# Substitutions in a minibinder against a branched-chain amino acid aminotransferase

The target is a branched-chain amino acid aminotransferase from Bacillaceae.

Target sequence: MERCEKETEELIKEETDDFLNQHITYLKKHKNEFIYLESKWFALIGVDAVSVEVDDVFGTYDVMLGLKLQKKYRSQIESYLDGSLKGESSYDLLFNGEDGLWDLNFTLNDHGDFDESQTMLTVYELIYDILFNLLQTVDES

Starting binder sequence: MIFENEKDEEDYREEERREASKEMHALIERLEELAAEEEITAEIRREARRLFRRFNIIARQYPGLYRKFYYEINAVRKAFKAAQ

Here is the predicted structure of the unmutated complex.
């Protein structure tokens, strides 16, 4: 898990297990930072470049990532997200023709299993579970 | 996308970037209109959230366009933060 500066995208620190016990509200206190979630587990399920930050206008925890899925799967991705997220304007999808993947931006607050009292570790595991189930569901369609 | 040569691929990418730039400009204009409303209602904030999210996802694909619109997007962000 890497802490990064929003404006420059420069690495501040590669965090250790002690940081995983921090509450997710750390990001509300440091809105100039984002967390980069690098893991072989994301790569194995076809997920790229996962990051988490607080939107300074709306105060929500926004997750950004790449999905390695073909362009033809738009409807299946949207169907999963519409069923998983409880809000209006909870996500957006844009296909990146240059990279051959979907850019996804979604609001973690709109997921029923999210709670602001959760630790960084719990949020990491929740994000992984959301994305694993997304990829599993689209693959089975 | 199938390209016959590097020039045709470059032309296609230029057109995509141009279309993205036009969309980002339109998003900012709409956000400016919403920020100028006499009352920033919950419905206006919800629409603004959708527009900012769209801007941000395009900016992720085109970092150079984010730099082009940097001052404009941050001015409207400040306006919505001040309205809280």
């Amino acid at each position: 898990m890497e802490r990064c500066e929003k404006e420059t995208e420069e690495l501040i620190k590669e965090e250790t297990d002690d940081f995983l016990n921090q509450h997710i509200t750390y990001l509300k206190k440091h809105k100039n930072e984002f967390i980069y979630l690098e893991s072989k587990w994301f790569a194995l399920i076809g997920v790229d470049a996962v990051s988490v930050e607080v939107d300074d206008v709306f105060g929500t925890y926004d997750v950004m990532l790449g999905l390695k899925l073909q362009k033809k799967y738009r409807s299946q991705i949207e169907s999963y997200l519409d069923g998983s997220l409880k809000g209006e304007s909870s996500y957006d999808l844009l296909f990146n023709g240059e990279d051959g993947l979907w850019d996804l931006n979604f609001t973690l607050n709109d997921h029923g299993d999210f709670d602001e009292s959760q630790t960084m570790l719990t949020v990491y595991e929740l994000i992984y579970d959301i994305l694993f189930n997304l990829l599993q569901t689209v693959d089975e369609s | 996308m199938i390209f016959e040569n590097e020039k045709d691929e470059e032309d296609y990418r230029e057109e995509e970037r141009r279309e993205a730039s036009k969309e980002m400009h339109a998003l900012i204009e709409r956000l400016e209109e919403l920020a100028a409303e006499e009352e920033i209602t919950a419905e206006i904030r919800r629409e603004a959230r959708r527009l900012f999210r769209r801007f941000n996802i395009i900016a992720r694909q085109y970092p150079g366009l984010y730099r082009k619109f940097y001052y404009e997007i941050n001015a409207v962000r400040k306006a919505f933060k001040a309205a809280q």

All structures and binding changes described here are computed predictions, not laboratory measurements.

1. Arg54Phe + Ile57Glu + Arg60Lys leaves the binder far weaker in prediction than the starting sequence, which remains the working design. No reliable pose emerges. Originally, binder Arg54 and Arg60 form salt bridges with target Asp92 and Asp103, respectively, and binder Ile57 lies against both aspartates. Removing a positive charge and adding a negative one probably suits this acidic patch poorly.

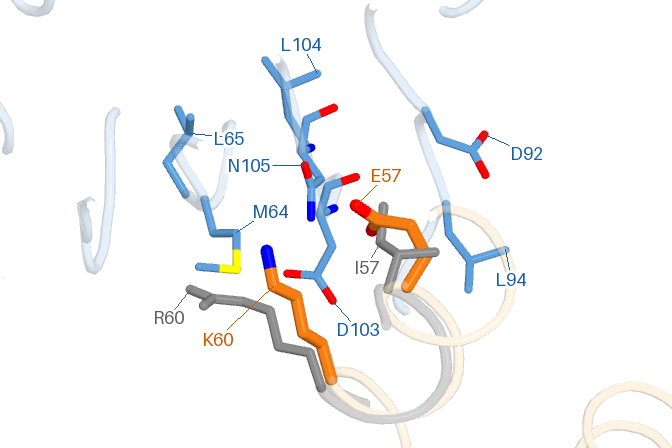
Arg60Lys and Ile57Glu overlaid on the earlier pose near target Met64, Asp92 and Asp103, with old side chains gray, new ones orange and target residues blue. In every panel, a dashed line is a polar contact in that particular model; the text counts only contacts that most of the models share.

2. The predicted result for Arg46Gln + Ala48His + Ile57Met is a large loss of binding. Binder His48 gains contact with target Phe58, and Met57 keeps the isoleucine's neighbours. However, the salt bridges from binder positions 46 and 60 to target Glu88 and Asp103 disappear, which may outweigh new ones made by binder Arg77.

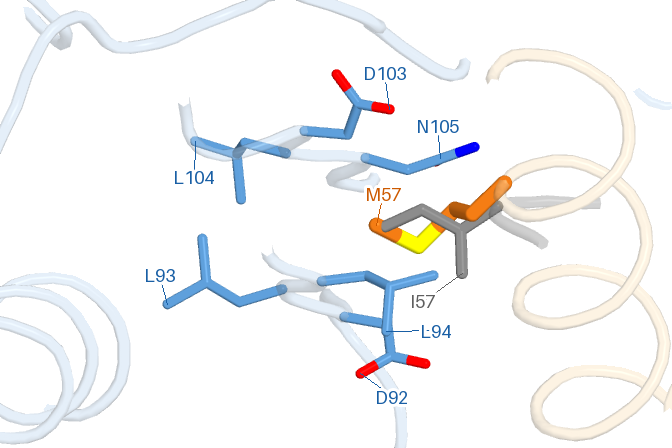
Ile57Met beside target Asp92, Leu94, Asp103 and Asn105.

3. The Arg49Glu + Arg53Asn + Ile57Met variant's modelled grip is far looser than the working design's, and its placement is uncertain. Before the change, binder Arg49 pairs with target Asp110, while binder Arg53 hydrogen bonds to target Asn105, Thr107 and the Ser89 backbone. A reversed charge and a shorter side chain would plausibly disrupt this network.

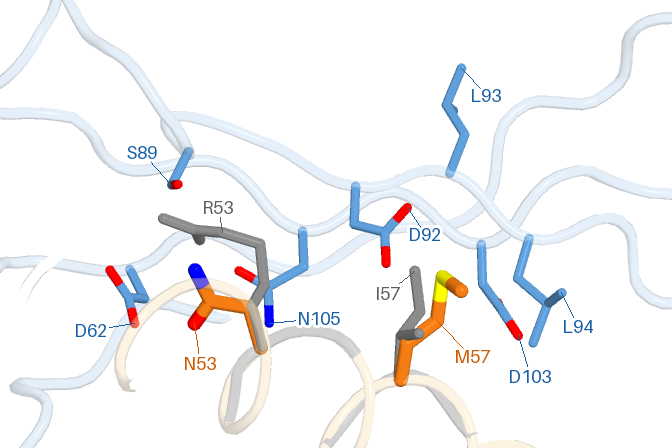
Arg53Asn and Ile57Met overlaid on the earlier pose near target Ser89, Asp92 and Asn105.

4. Arg53Met + Ile57Ser + Lys81Tyr is predicted to make a much weaker binder. Binder Met53 still touches target Tyr91 and Asn105 but lacks the arginine's hydrogen bonds. The small Ser57 bonds to target Asp92 while giving up most of the isoleucine's packing, and binder Tyr81 loses the salt bridge to target Asp56.

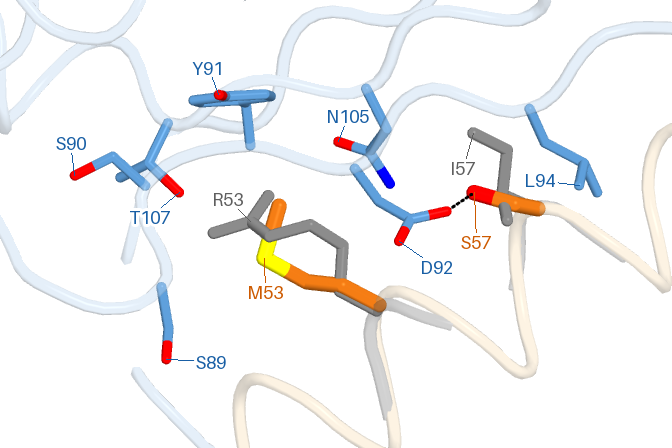
Arg53Met and Ile57Ser with target Tyr91, Asp92, Leu94 and Asn105.

5. For Arg46Ile + Arg49Lys + Arg60Lys, the prediction is a gain in binding, and this becomes the working design. Binder Ile46 rests against target Glu88 without the former salt bridge, and its backbone bonds to target Ser89. Binder Lys49 stays on target Phe58 but loses the arginine's polar contacts, while binder Lys60 preserves the bridge to target Asp103. With several interactions lost, the contacts do not readily explain the gain.

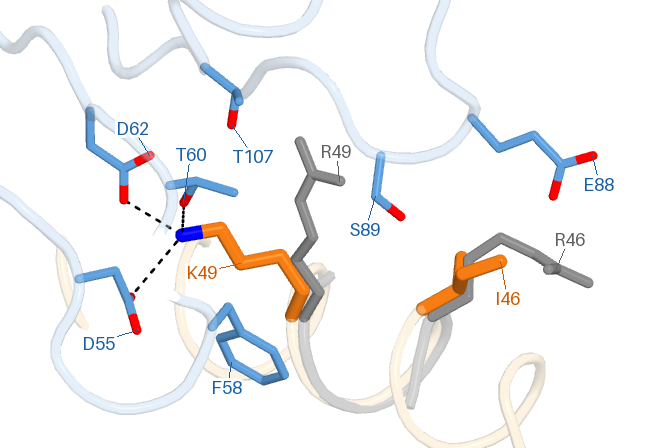
Arg49Lys and Arg46Ile with target Phe58, Glu88, Ser89 and Thr107.

6. The Ile46Ala + Ala48Val + Arg54Tyr variant is expected to hold the target far more loosely than the new working design. It has no dependable pose. Alanine offers less surface to target Glu88, and tyrosine cannot replace the charge that binder Arg54 presents to target Asp92, so either change could contribute.

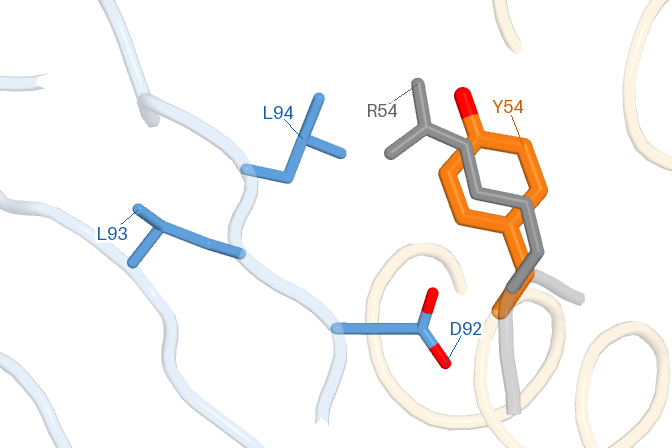
Arg54Tyr near target Asp92, Leu93 and Leu94.

7. Arg53Met + Ile57Val + Lys81Ala leaves a much weaker binder in the computation. Methionine again forfeits the hydrogen bonds of binder Arg53, valine no longer reaches target Asp103 or Leu104, and alanine removes the salt bridge to target Asp56. Binder Lys60 also loses its bridge. Nonpolar contact seems a poor replacement for these polar links.

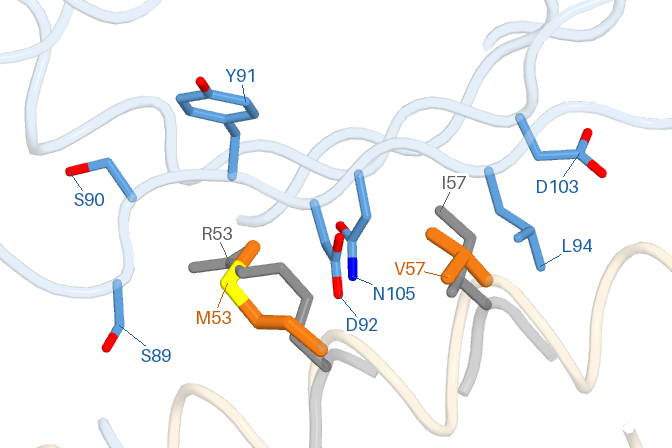
Arg53Met and Ile57Val among target Tyr91, Asp92, Leu94 and Asn105.

8. The computed outcome of Ala48Leu + Arg54Tyr + Arg77Trp is a large loss, with no trustworthy binding position. In the working design, binder Ala48 grazes target Phe58, binder Arg54 pairs with target Asp92, and binder Arg77 lies along target Val57. Added bulk or reduced positive charge may be responsible.

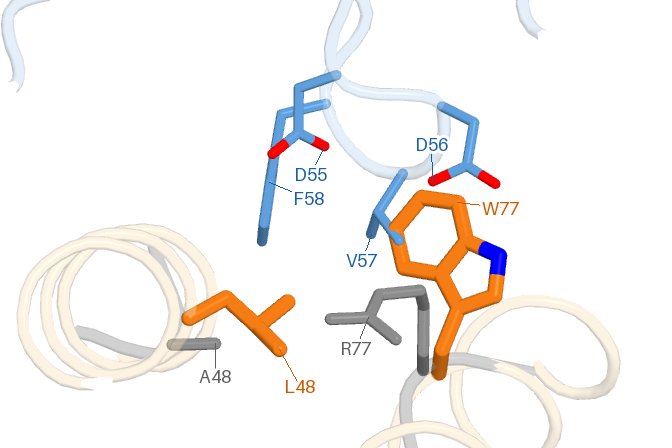
Arg77Trp and Ala48Leu overlaid on the earlier pose near target Asp55, Asp56, Val57 and Phe58.

9. With Ala48Leu + Arg50Trp + Lys60Leu, the predicted grip is far looser, and the complex cannot be modelled with confidence. Binder positions 48 and 50 previously make only marginal contact, whereas Lys60 pairs with target Asp103. Leucine cannot form that salt bridge, although its effect is not separated from the others.

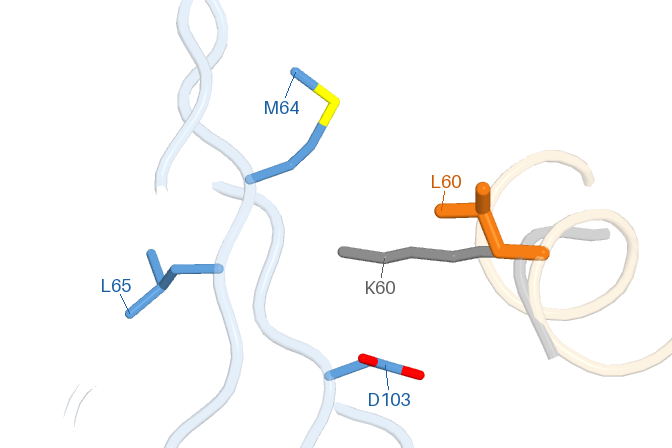
Lys60Leu overlaid on the earlier pose near target Met64, Leu65 and Asp103.

10. Phe52Ile + Tyr70Leu + Phe80Gly yields a far weaker predicted binder, which adopts a different pose. Binder position 52 moves from target Phe58 to Trp41 and Phe132, and position 70 from target Glu7 to Leu121. The lost phenylalanines may support the original arrangement, and glycine could also destabilize the binder's third helix.

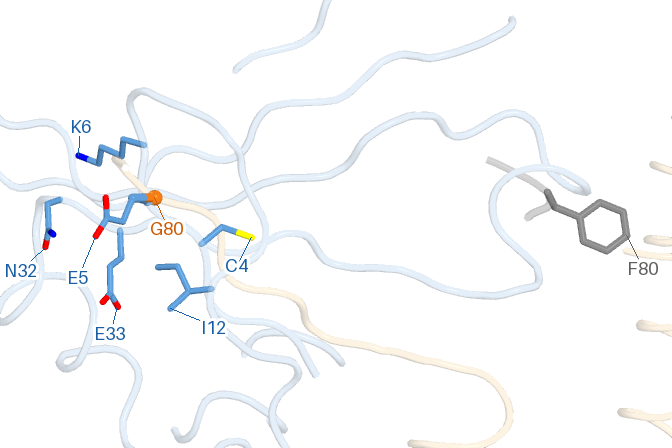
Phe80Gly, with the old binder overlaid on the new pose, near target Ile12, Asn32 and Glu33.

11. The binding prediction for Ile46Tyr + Arg53Phe + Ile57Met is a large loss. Binder Tyr46 keeps the backbone bond to target Ser89 but not the contact with Glu88. Binder Phe53 and Met57 remain well packed against the target strands, yet phenylalanine cannot supply the arginine's hydrogen bonds, suggesting that filling this space is insufficient.

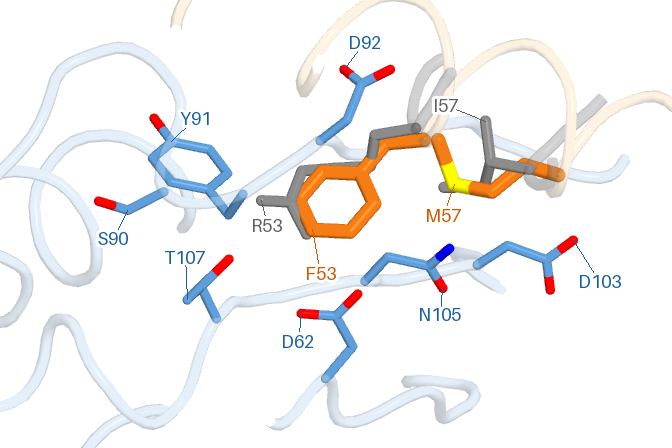
Arg53Phe and Ile57Met with target Asp62, Tyr91, Asp92 and Asn105.

12. The Lys49Arg + Arg50Lys + Ile57Gln variant's computed hold is much looser than before. Binder Arg49 regains target Asp110, binder Lys50 pairs with target Asp92, and Gln57 bonds to the target backbone. Meanwhile, binder Arg54 loses its bridge to target Asp92, and binder Arg53 its bond to target Asn105. The new polar groups may compete with established ones.

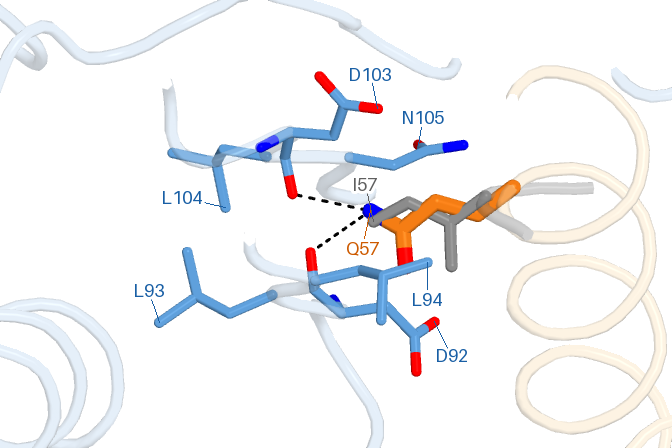
Ile57Gln beside target Asp92, Leu94 and Asp103.

13. Ile58Gln + Gln61Trp + Lys81Glu greatly weakens predicted binding and leaves the pose unresolved. In the working design, binder Gln61 hydrogen bonds to target Asp103 and the Leu94 backbone, an arrangement that bulky tryptophan is unlikely to reproduce. Binder Glu81 would also face target Asp56 with a like charge.

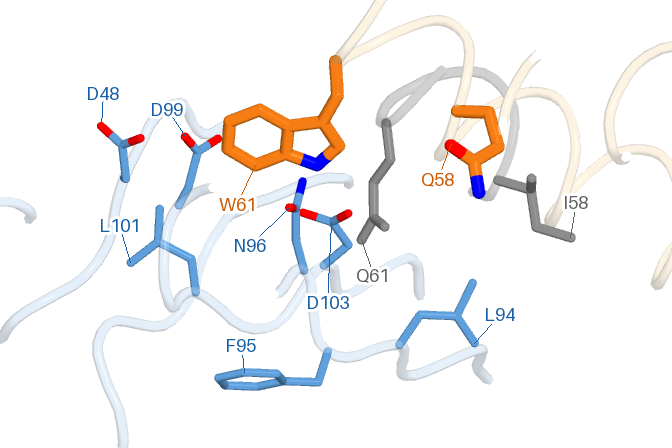
Gln61Trp and Ile58Gln near target Leu94, Asn96 and Asp103.

14. For Ala48Lys + Phe52Trp + Arg53Lys, the modelled result is a large loss without a credible pose. Larger residues at binder positions 48 and 52 may crowd target Phe58. Binder Lys53 keeps the charge but lacks the branched guanidinium group that lets arginine bond to several partners at once.

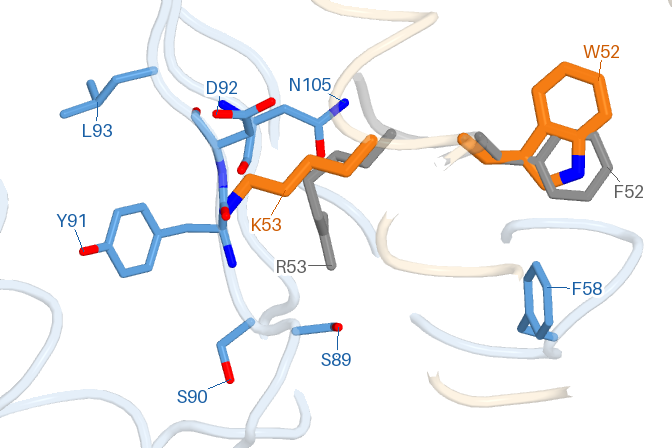
Arg53Lys and Phe52Trp overlaid on the earlier pose near target Phe58, Ser89 and Asn105.

15. The Arg45Leu + Tyr66Lys + Tyr70Leu variant's predicted grip is tighter, and it becomes the working design. Binder Leu45 settles against target Phe58, which the arginine only brushes. Binder Lys66 forms a salt bridge with target Glu9 from a previously unengaged position, while Leu70 gives up the tyrosine's hydrogen bond to target Glu7. The hydrophobic contact and the charge pair may both help, but neither is tested alone.

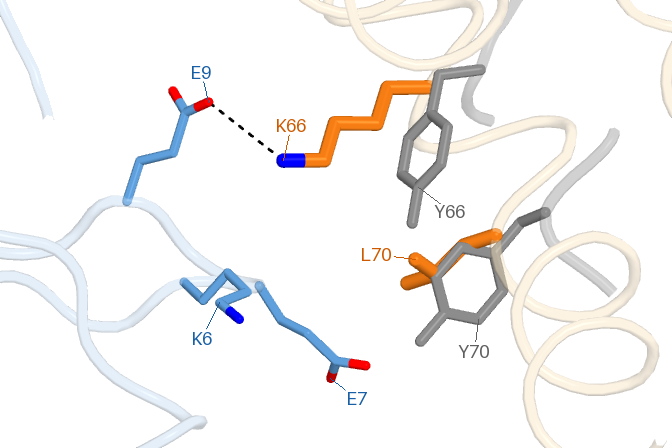
Tyr66Lys and Tyr70Leu with target Lys6, Glu7 and Glu9.

16. Met1Pro + Lys22Val + Ile58Leu leaves the binder about equally good in prediction, so these substitutions are not kept. Binder positions 1 and 22 make no lasting target contact before or after. Binder Leu58 sits more closely on target Leu94, and binder Lys49 exchanges its bond to target Thr107 for links to Asp55, Thr60 and Asp62, with no evident net benefit.

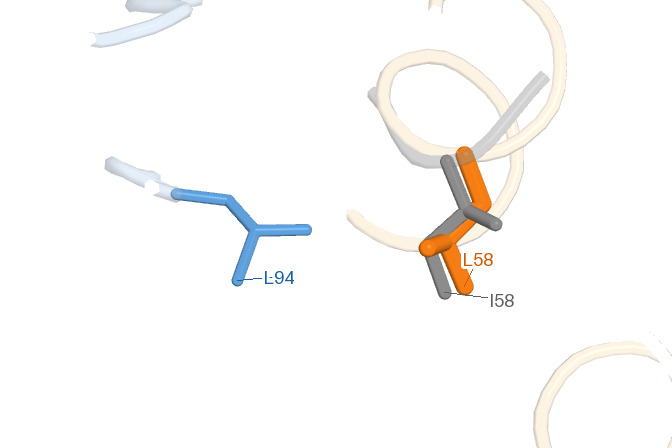
Ile58Leu beside target Leu94.

The best predicted binder is design 15, which carries Arg45Leu + Arg46Ile + Arg49Lys + Arg60Lys + Tyr66Lys + Tyr70Leu relative to the start.

Final binder sequence: MIFENEKDEEDYREEERREASKEMHALIERLEELAAEEEITAEILIEAKRLFRRFNIIAKQYPGLKRKFLYEINAVRKAFKAAQ

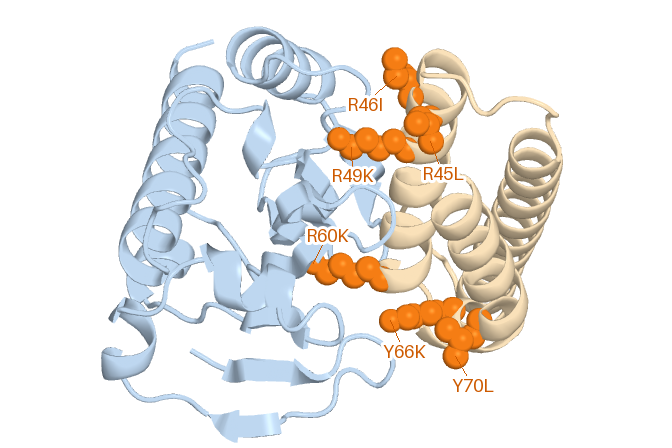
The final complex, with the target pale blue, the binder pale orange and side chains that differ from the start as orange spheres.

The predictions favor a binder that meets this acidic surface with positive charges interspersed with nonpolar side chains. Because substitutions come in groups, individual preferences are inferences. The binder's second helix carries most of the interface: Arg53 hydrogen bonds to target Asn105, Thr107 and nearby backbone, while binder Ile57 fits against target Met64 and Leu94. Binder Arg54 and Lys60 balance target Asp92 and Asp103, and binder Gln61 adds hydrogen bonds through its amide.

Around this centre, the favored arrangement places binder Leu45, Lys49 and Phe52 against target Phe58, and binder Ile46 beside target Glu88. On the third helix, binder Lys66 and Lys81 pair with target Glu9 and Asp56. The predictions disfavor designs that replace binder Arg53 or Ile57, even with similar residues, as well as those that make position 54 aromatic, enlarge Ala48, remove the positive charge at 60 or 81, or introduce acidic side chains opposite the target's aspartates.